The starting design was a 71-residue helical minibinder against a PrcB C-terminal domain-containing protein from an unclassified Chloroflexota bacterium. Every structure and every effect on binding described here came from computation, not experiment.

Target sequence, possibly a single domain of the protein: MAAVACGGAGAGVSDAQGIPFTDHGSTQQSEHEGAARIVVATDPQGTGLGPLASRDATRLYIAVFAGAQRTGGYDIRVLRIDRSGDTLKVSAVFSSPAAGAVTIQVLTSPARLVSIERRSAAGTRDVVLVDQSAVERARGTVPQSQP

Starting binder sequence: HPPASFEEYLYRRLRREYRREFGPPDPETLAYIRAWTALAAAGLGDGDDDEELREWQYRLLLRRLRRYHNQ

Predicted complex (target, then binder):
């Protein structure tokens, strides 16, 4: 009976990596100073973080913004991107300064730019940004074909 | 011709523009310019020879510095 099942393992396997993405880097000083935000665009310039990447027509760019912070030492980092129906879910870590850390006492606005293959987002309409506790922090729209 | 670091480039340029627009900055204002330029340099890591990155951060920090002045 060579059909000894790996079915338990196969049945329990999900897409552990999500949609592959490229991390294009971050800034402590973006133009967005409101609450958390997520922007999706076909060109890095449309995200507000254009200088972090060169345009690649095969990519879809996703900028995540932590919003205004009172000090330095904050960061935002994308962990994974998943698709459910017509929605992209971007899971990110919103980091605070370590307890006891010396921080610079000025306003900051951390942000990060990532990208995915456009075909991975085909047919999606919405994007949500969730934090490490699975709390929705922001929503945006996925651009459709050029109008 | 080793340039000033990206941080020192931003600091000197912001200080110069502030002086042009508003007169000599006081010590508190200089400390703010230092803090903002240090954060900008730390966040980008390897942007020291990228003119587009330098101009982008300069414009963002200048806007914040103008807002700081007008408070």
């Amino acid at each position: 009976m060579a059909a000894v099942a790996c079915g338990g393992a196969g049945a329990g396997v999900s897409d552990a990596q999500g949609i592959p993405f490229t991390d294009h880097g971050s800034t402590q000083q973006s133009e967005h100073e409101g609450a958390a935000r997520i922007v999706v665009a076909t060109d890095p310039q449309g995200t507000g973080l254009g200088p972090l990447a060169s345009r690649d027509a095969t990519r879809l760019y996703i900028a995540v913004f932590a919003g205004a912070q009172r000090t330095g030492g904050y960061d935002i980092r994308v962990l994974r991107i998943d698709r459910s129906g017509d929605t992209l879910k971007v899971s990110a870590v919103f980091s605070s300064p370590a307890a006891g850390a010396v921080t610079i006492q000025v306003l900051t606005s951390p942000a990060r730019l990532v990208s995915i293959e456009r075909r991975s987002a085909a047919g999606t309409r919405d994007v949500v940004l969730v934090d490490q506790s699975a709390v929705e922090r922001a929503r945006g729209t996925v651009p459709q074909s050029q109008p | 011709h080793p340039p000033a670091s990206f941080e020192e480039y931003l600091y000197r340029r912001l200080r110069r523009e502030y002086r042009r627009e508003f007169g000599p900055p006081d010590p508190e204002t200089l400390a703010y310019i230092r803090a903002w330029t240090a954060l900008a340099a730390a966040g980008l890591g390897d942007g020291d020879d990228d003119e587009e990155l330098r101009e982008w951060q300069y414009r963002l920090l200048l806007r914040r510095l103008r807002r700081y002045h007008n408070q």

The binder sat on the target through its second and third helices. On helix 2, Y32, A35 and W36 gathered around the target's V106, L39 rested against target G72, I104 and T108, and L44 met target T27. On helix 3, E52, L53 and W56 surrounded the target's P51, while Q57, L60, L61, R64 and R67 followed the target from T27 to E33. Each mutant was compared with the baseline, the best design up to that point.

## Y32H

Y32H left predicted binding essentially unchanged. Histidine lay against the target's V106 as tyrosine had, so the smaller ring appeared sufficient. Binder W36 gained a hydrogen bond to the backbone of target L107, without evident benefit. The starting design remained the baseline.

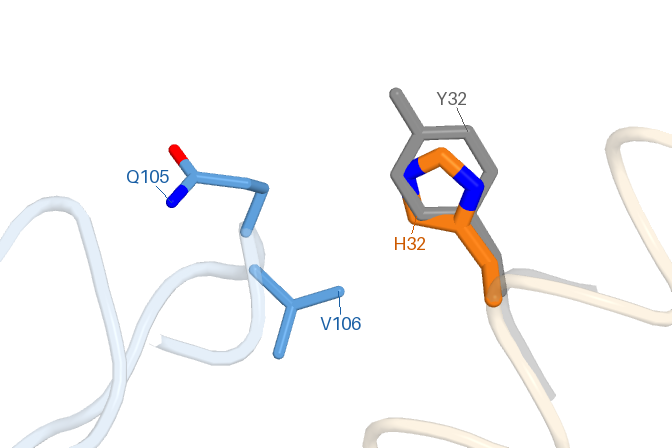
Y32H beside target Q105 and V106, with the old side chain in gray, the new one in orange and target residues in blue. In every panel, a dashed line is a polar contact in that particular model; only those that persist from model to model count as bonds in the text.

## L53R

With L53R, predicted binding was reduced. The helix 3 leucine had leaned on the target's P51, a nonpolar contact that a long, charged side chain probably suited poorly. The arginine could not be placed reliably, so that explanation was tentative. L53 was kept.

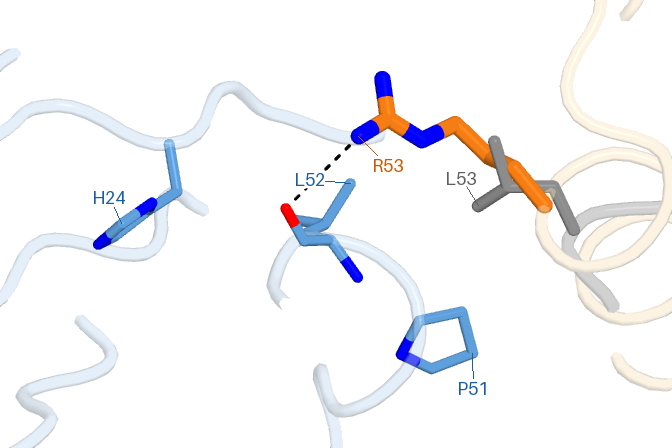
L53R near target H24, P51 and L52.

## L60I

L60I greatly improved predicted binding. Leucine on helix 3 had touched the target's loop residues S30 and E31, and isoleucine reached Q29 as well. Elsewhere, binder W36 formed a hydrogen bond to the backbone of target L107, and binder R64 settled against that same leucine. Isoleucine branches closer to the backbone, which may have fitted this loop better. The mutant became the baseline.

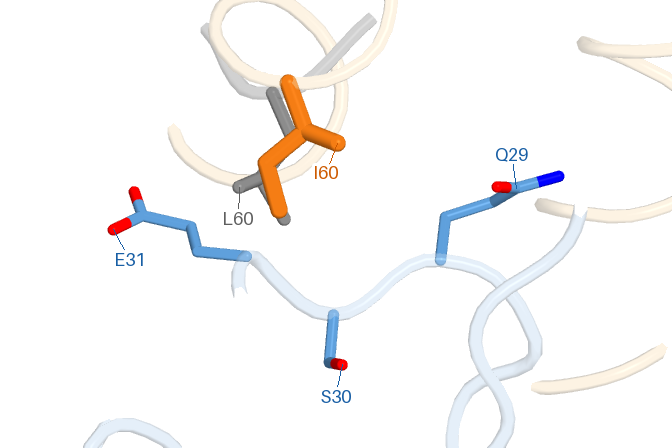
L60I with target Q29, S30 and E31.

## L61F

Changing the next residue, L61F, reduced predicted binding. Phenylalanine still met the target's Q29, but helix 2 suffered: A35 left target V106, L39 left target G72, and W36 lost its hydrogen bond to target L107. The larger ring may have shifted how the binder sat. Leucine stayed.

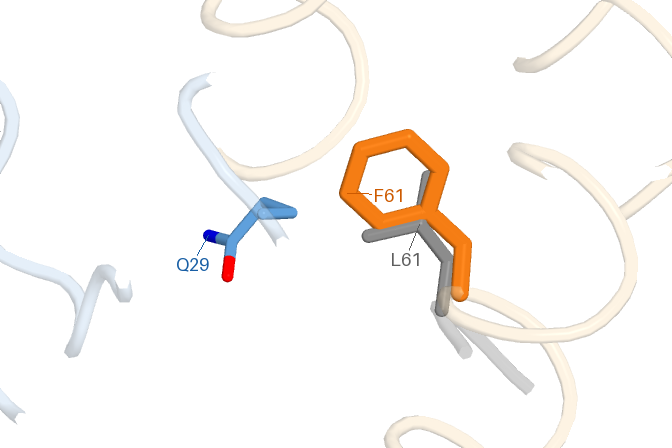
L61F next to target Q29.

## W36T

For W36T, predicted binding was improved. The helix 2 tryptophan had covered target V106 and bonded to the L107 backbone, whereas threonine only grazed target Q29. Binder L39 took up contact with V106 as A35 lost it, and binder R64 drew closer against target E33. Removing the bulky ring possibly let its neighbours settle better, though the contacts did not fully explain the gain. T36 joined I60 in the baseline.

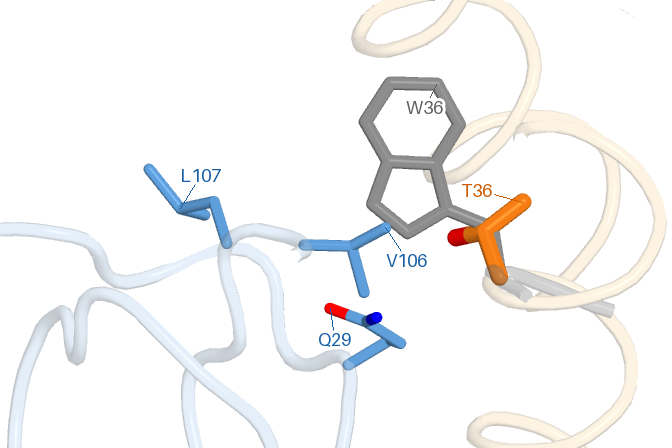
W36T with target Q29, V106 and L107.

## R64T

R64T reduced predicted binding. From helix 3, arginine had hydrogen-bonded to the target's Q29, S109 and S30 backbone, formed a salt bridge with E33 and lain along L107. Threonine, short and uncharged, held no lasting contact. Binder R63 picked up the E33 salt bridge and a bond to the target's E31 backbone, and binder T36 met target V106, but these apparently could not compensate. R64 was retained.

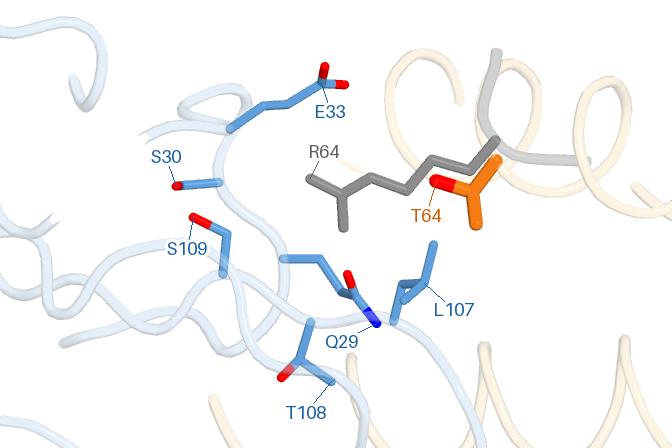
R64T among target Q29, S30, E33, L107 and S109.

## E52M

E52M made no real difference to predicted binding. Methionine preserved the helix 3 glutamate's contact with target P51 but gave up its hydrogen bond to target Q45, suggesting that the bond was worth little. The baseline kept E52.

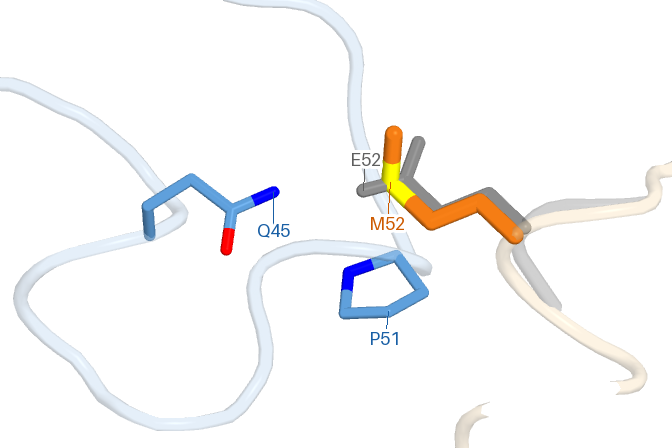
E52M near target Q45 and P51.

## L44K

After L44K, predicted binding was reduced. This helix 2 leucine had only brushed the target's S26, T27 and L52, and lysine made no persistent contact. Binder L53 also came away from target P51, although binder R59 gained a salt bridge with target E31. The leucine, which stayed, may have supported the nearby nonpolar packing more than its light contacts implied.

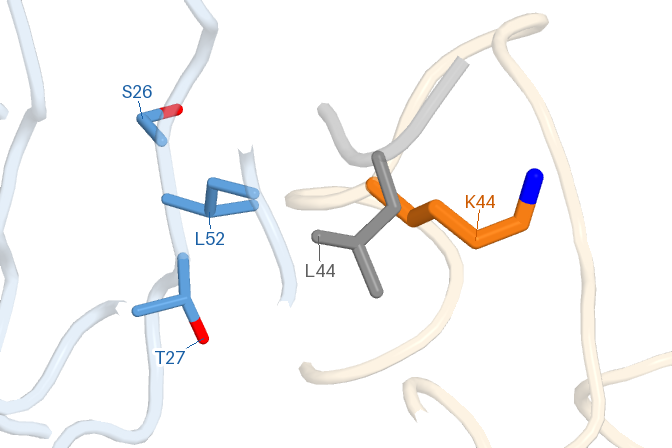
L44K with target S26, T27 and L52.

## I60L

I60L, which restored the original residue, sharply reduced predicted binding. Both side chains touched target Q29, S30 and E31 this time, so the identity of the partners could not explain the gap. Together with the earlier L60I result, this pointed to a preference for isoleucine's shape. I60 stayed.

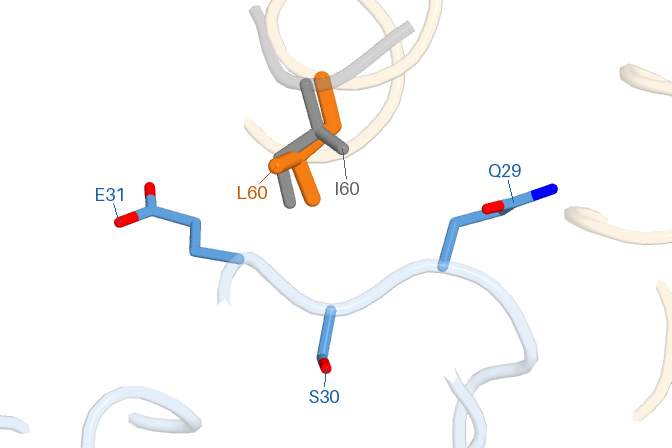
I60L against target Q29, S30 and E31.

## L39V

L39V improved predicted binding. Leucine on helix 2 had contacted the target's I104, V106 and T108. Valine kept I104 and T108 and exchanged V106 for Q28 and Q29, touching two separate target loops. The shorter, branched side chain probably nestled between them more easily. V39 was carried forward alongside T36 and I60.

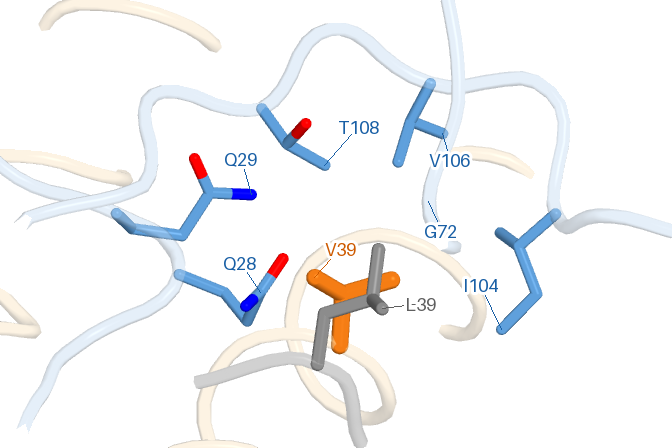
L39V among target Q28, Q29, I104, V106 and T108.

## G45E

Predicted binding with G45E was effectively unchanged. Neither glycine nor glutamate at this binder loop position held a contact with the target, so the new charge had no obvious partner. The change was not adopted.

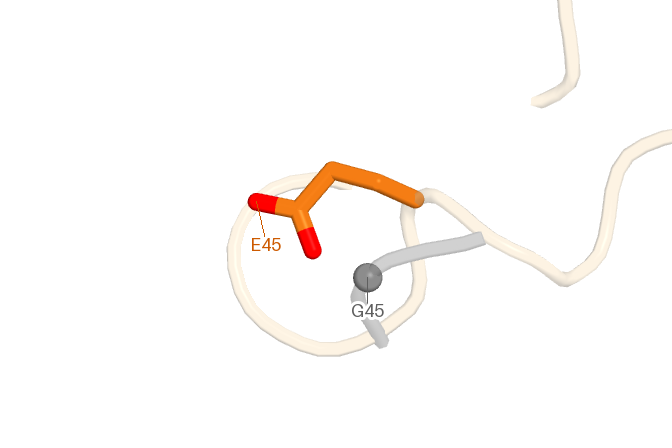
G45E, with no target residue close enough to be drawn.

## E52A

E52A also left predicted binding about where it was. Alanine lost the hydrogen bond to target Q45 and only skimmed target P51, so most of this side chain seemed dispensable. The baseline did not change.

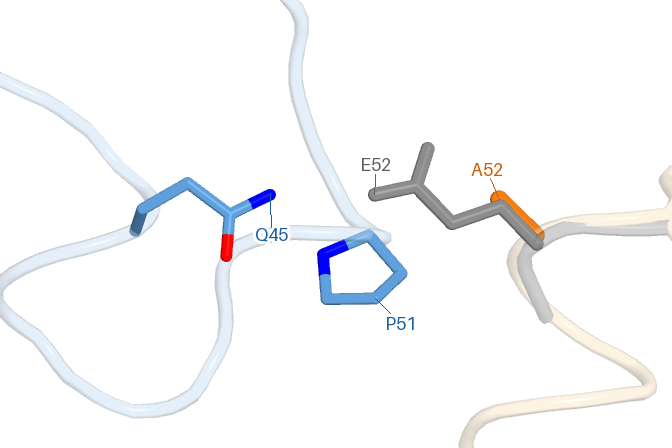
E52A near target Q45 and P51.

## G43S

With G43S, predicted binding held level. Glycine on helix 2 had lightly touched target S26 and Q28, and serine added a hydrogen bond to the S26 backbone. Such a bond may only replace one made with water, which could explain the lack of gain. Glycine was kept.

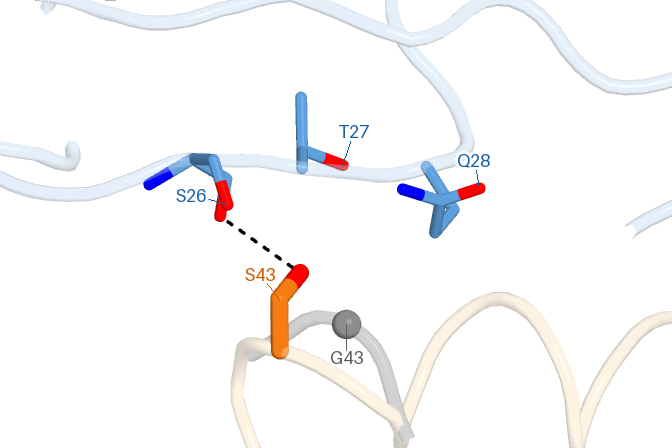
G43S with target S26, T27 and Q28.

## P3R

P3R had no appreciable effect on predicted binding. The position lay in a loop near the binder's N terminus, where neither proline nor arginine engaged the target. Proline remained.

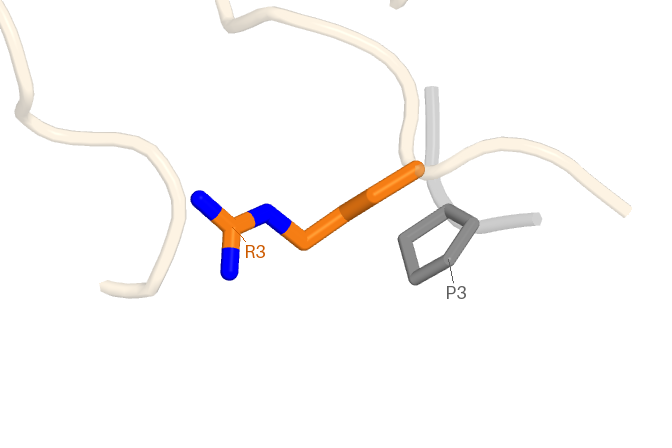
P3R, with no target residue near enough to be shown.

## Y32W

Y32W left predicted binding largely unaltered. Tryptophan made slighter contact with target V106 than tyrosine had, while binder T36 gained a hydrogen bond to target Q29. As with histidine, ring size seemed to matter little here, and Y32 stayed.

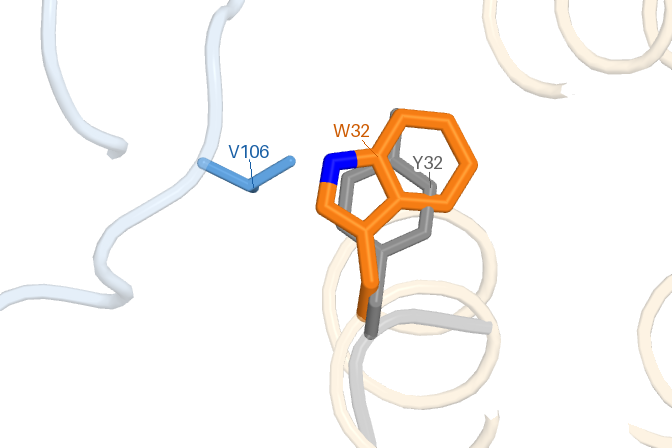
Y32W beside target V106.

## E52D

Under E52D, predicted binding was again unchanged. Aspartate kept the negative charge but, being shorter, missed target Q45 and only just reached target P51. This agreed with the methionine and alanine results, and the baseline stood.

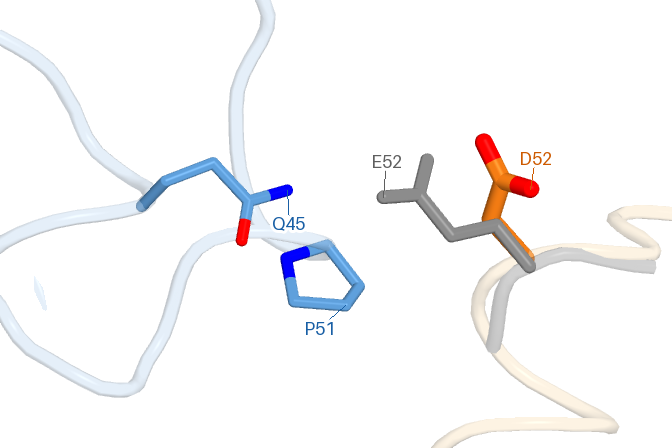
E52D near target Q45 and P51.

## W56H

W56H reduced predicted binding. The helix 3 tryptophan had spanned the target's T27, L49, P51 and L52, while histidine retained only P51. The smaller, more polar ring probably left much of this mainly hydrophobic patch uncovered. W56 was kept.

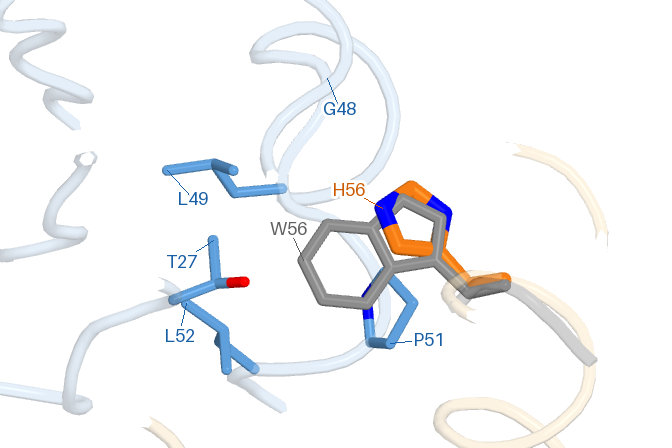
W56H with target T27, L49, P51 and L52.

## R64L

The R64L change reduced predicted binding. Leucine merely brushed target Q29, giving up the arginine's hydrogen bonds and its salt bridge with target E33. Binder V39 lost touch with Q29 too. Like the threonine result, this suggested a need for arginine's reach and charged tip, and R64 remained.

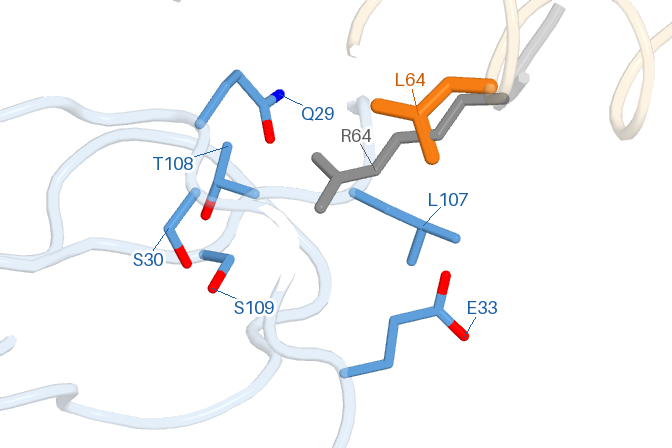
R64L among target Q29, S30, E33, L107 and S109.

## The final design

The best design combined W36T, L39V and L60I. Its predicted binding was greatly improved over the start, and its interface was modelled with confidence.

Final binder sequence: HPPASFEEYLYRRLRREYRREFGPPDPETLAYIRATTAVAAAGLGDGDDDEELREWQYRILLRRLRRYHNQ

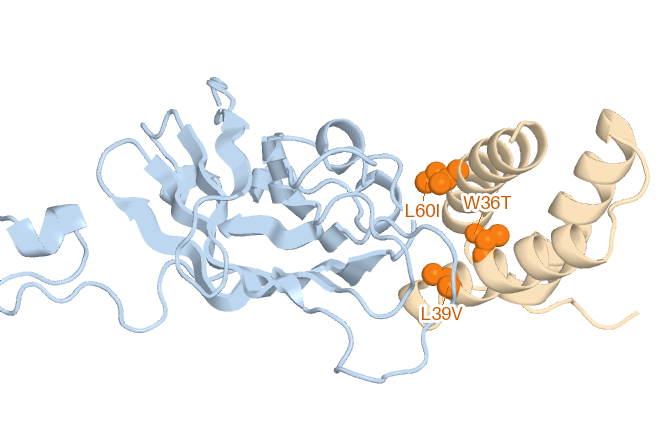
The whole final complex, with the target in pale blue, the binder in pale orange and the side chains that differ from the start as orange spheres.

## What the target wanted

The predictions favored an interface carried mainly by helix 3. It called for a large aromatic, W56, over the target's T27, L49, P51 and L52, with nonpolar L53 beside it. Isoleucine was strongly preferred to leucine at binder position 60, against target Q29 to E31. Long, positively charged R64 tied together target Q29, S30, E33 and S109. Binder Q57, bonded to target T27 and Q29, and R67, paired with target E33, also contributed contacts but were never varied.

On helix 2, the predictions favored the compact, branched T36 and V39, with leucine at 44. Binder positions 3, 32, 43, 45 and 52 tolerated the changes tried without gaining from them. The choices to avoid were a positive charge at 44 or 53, a smaller polar ring at 56, a bulky ring at 36 or 61, and a short, uncharged side chain at 64.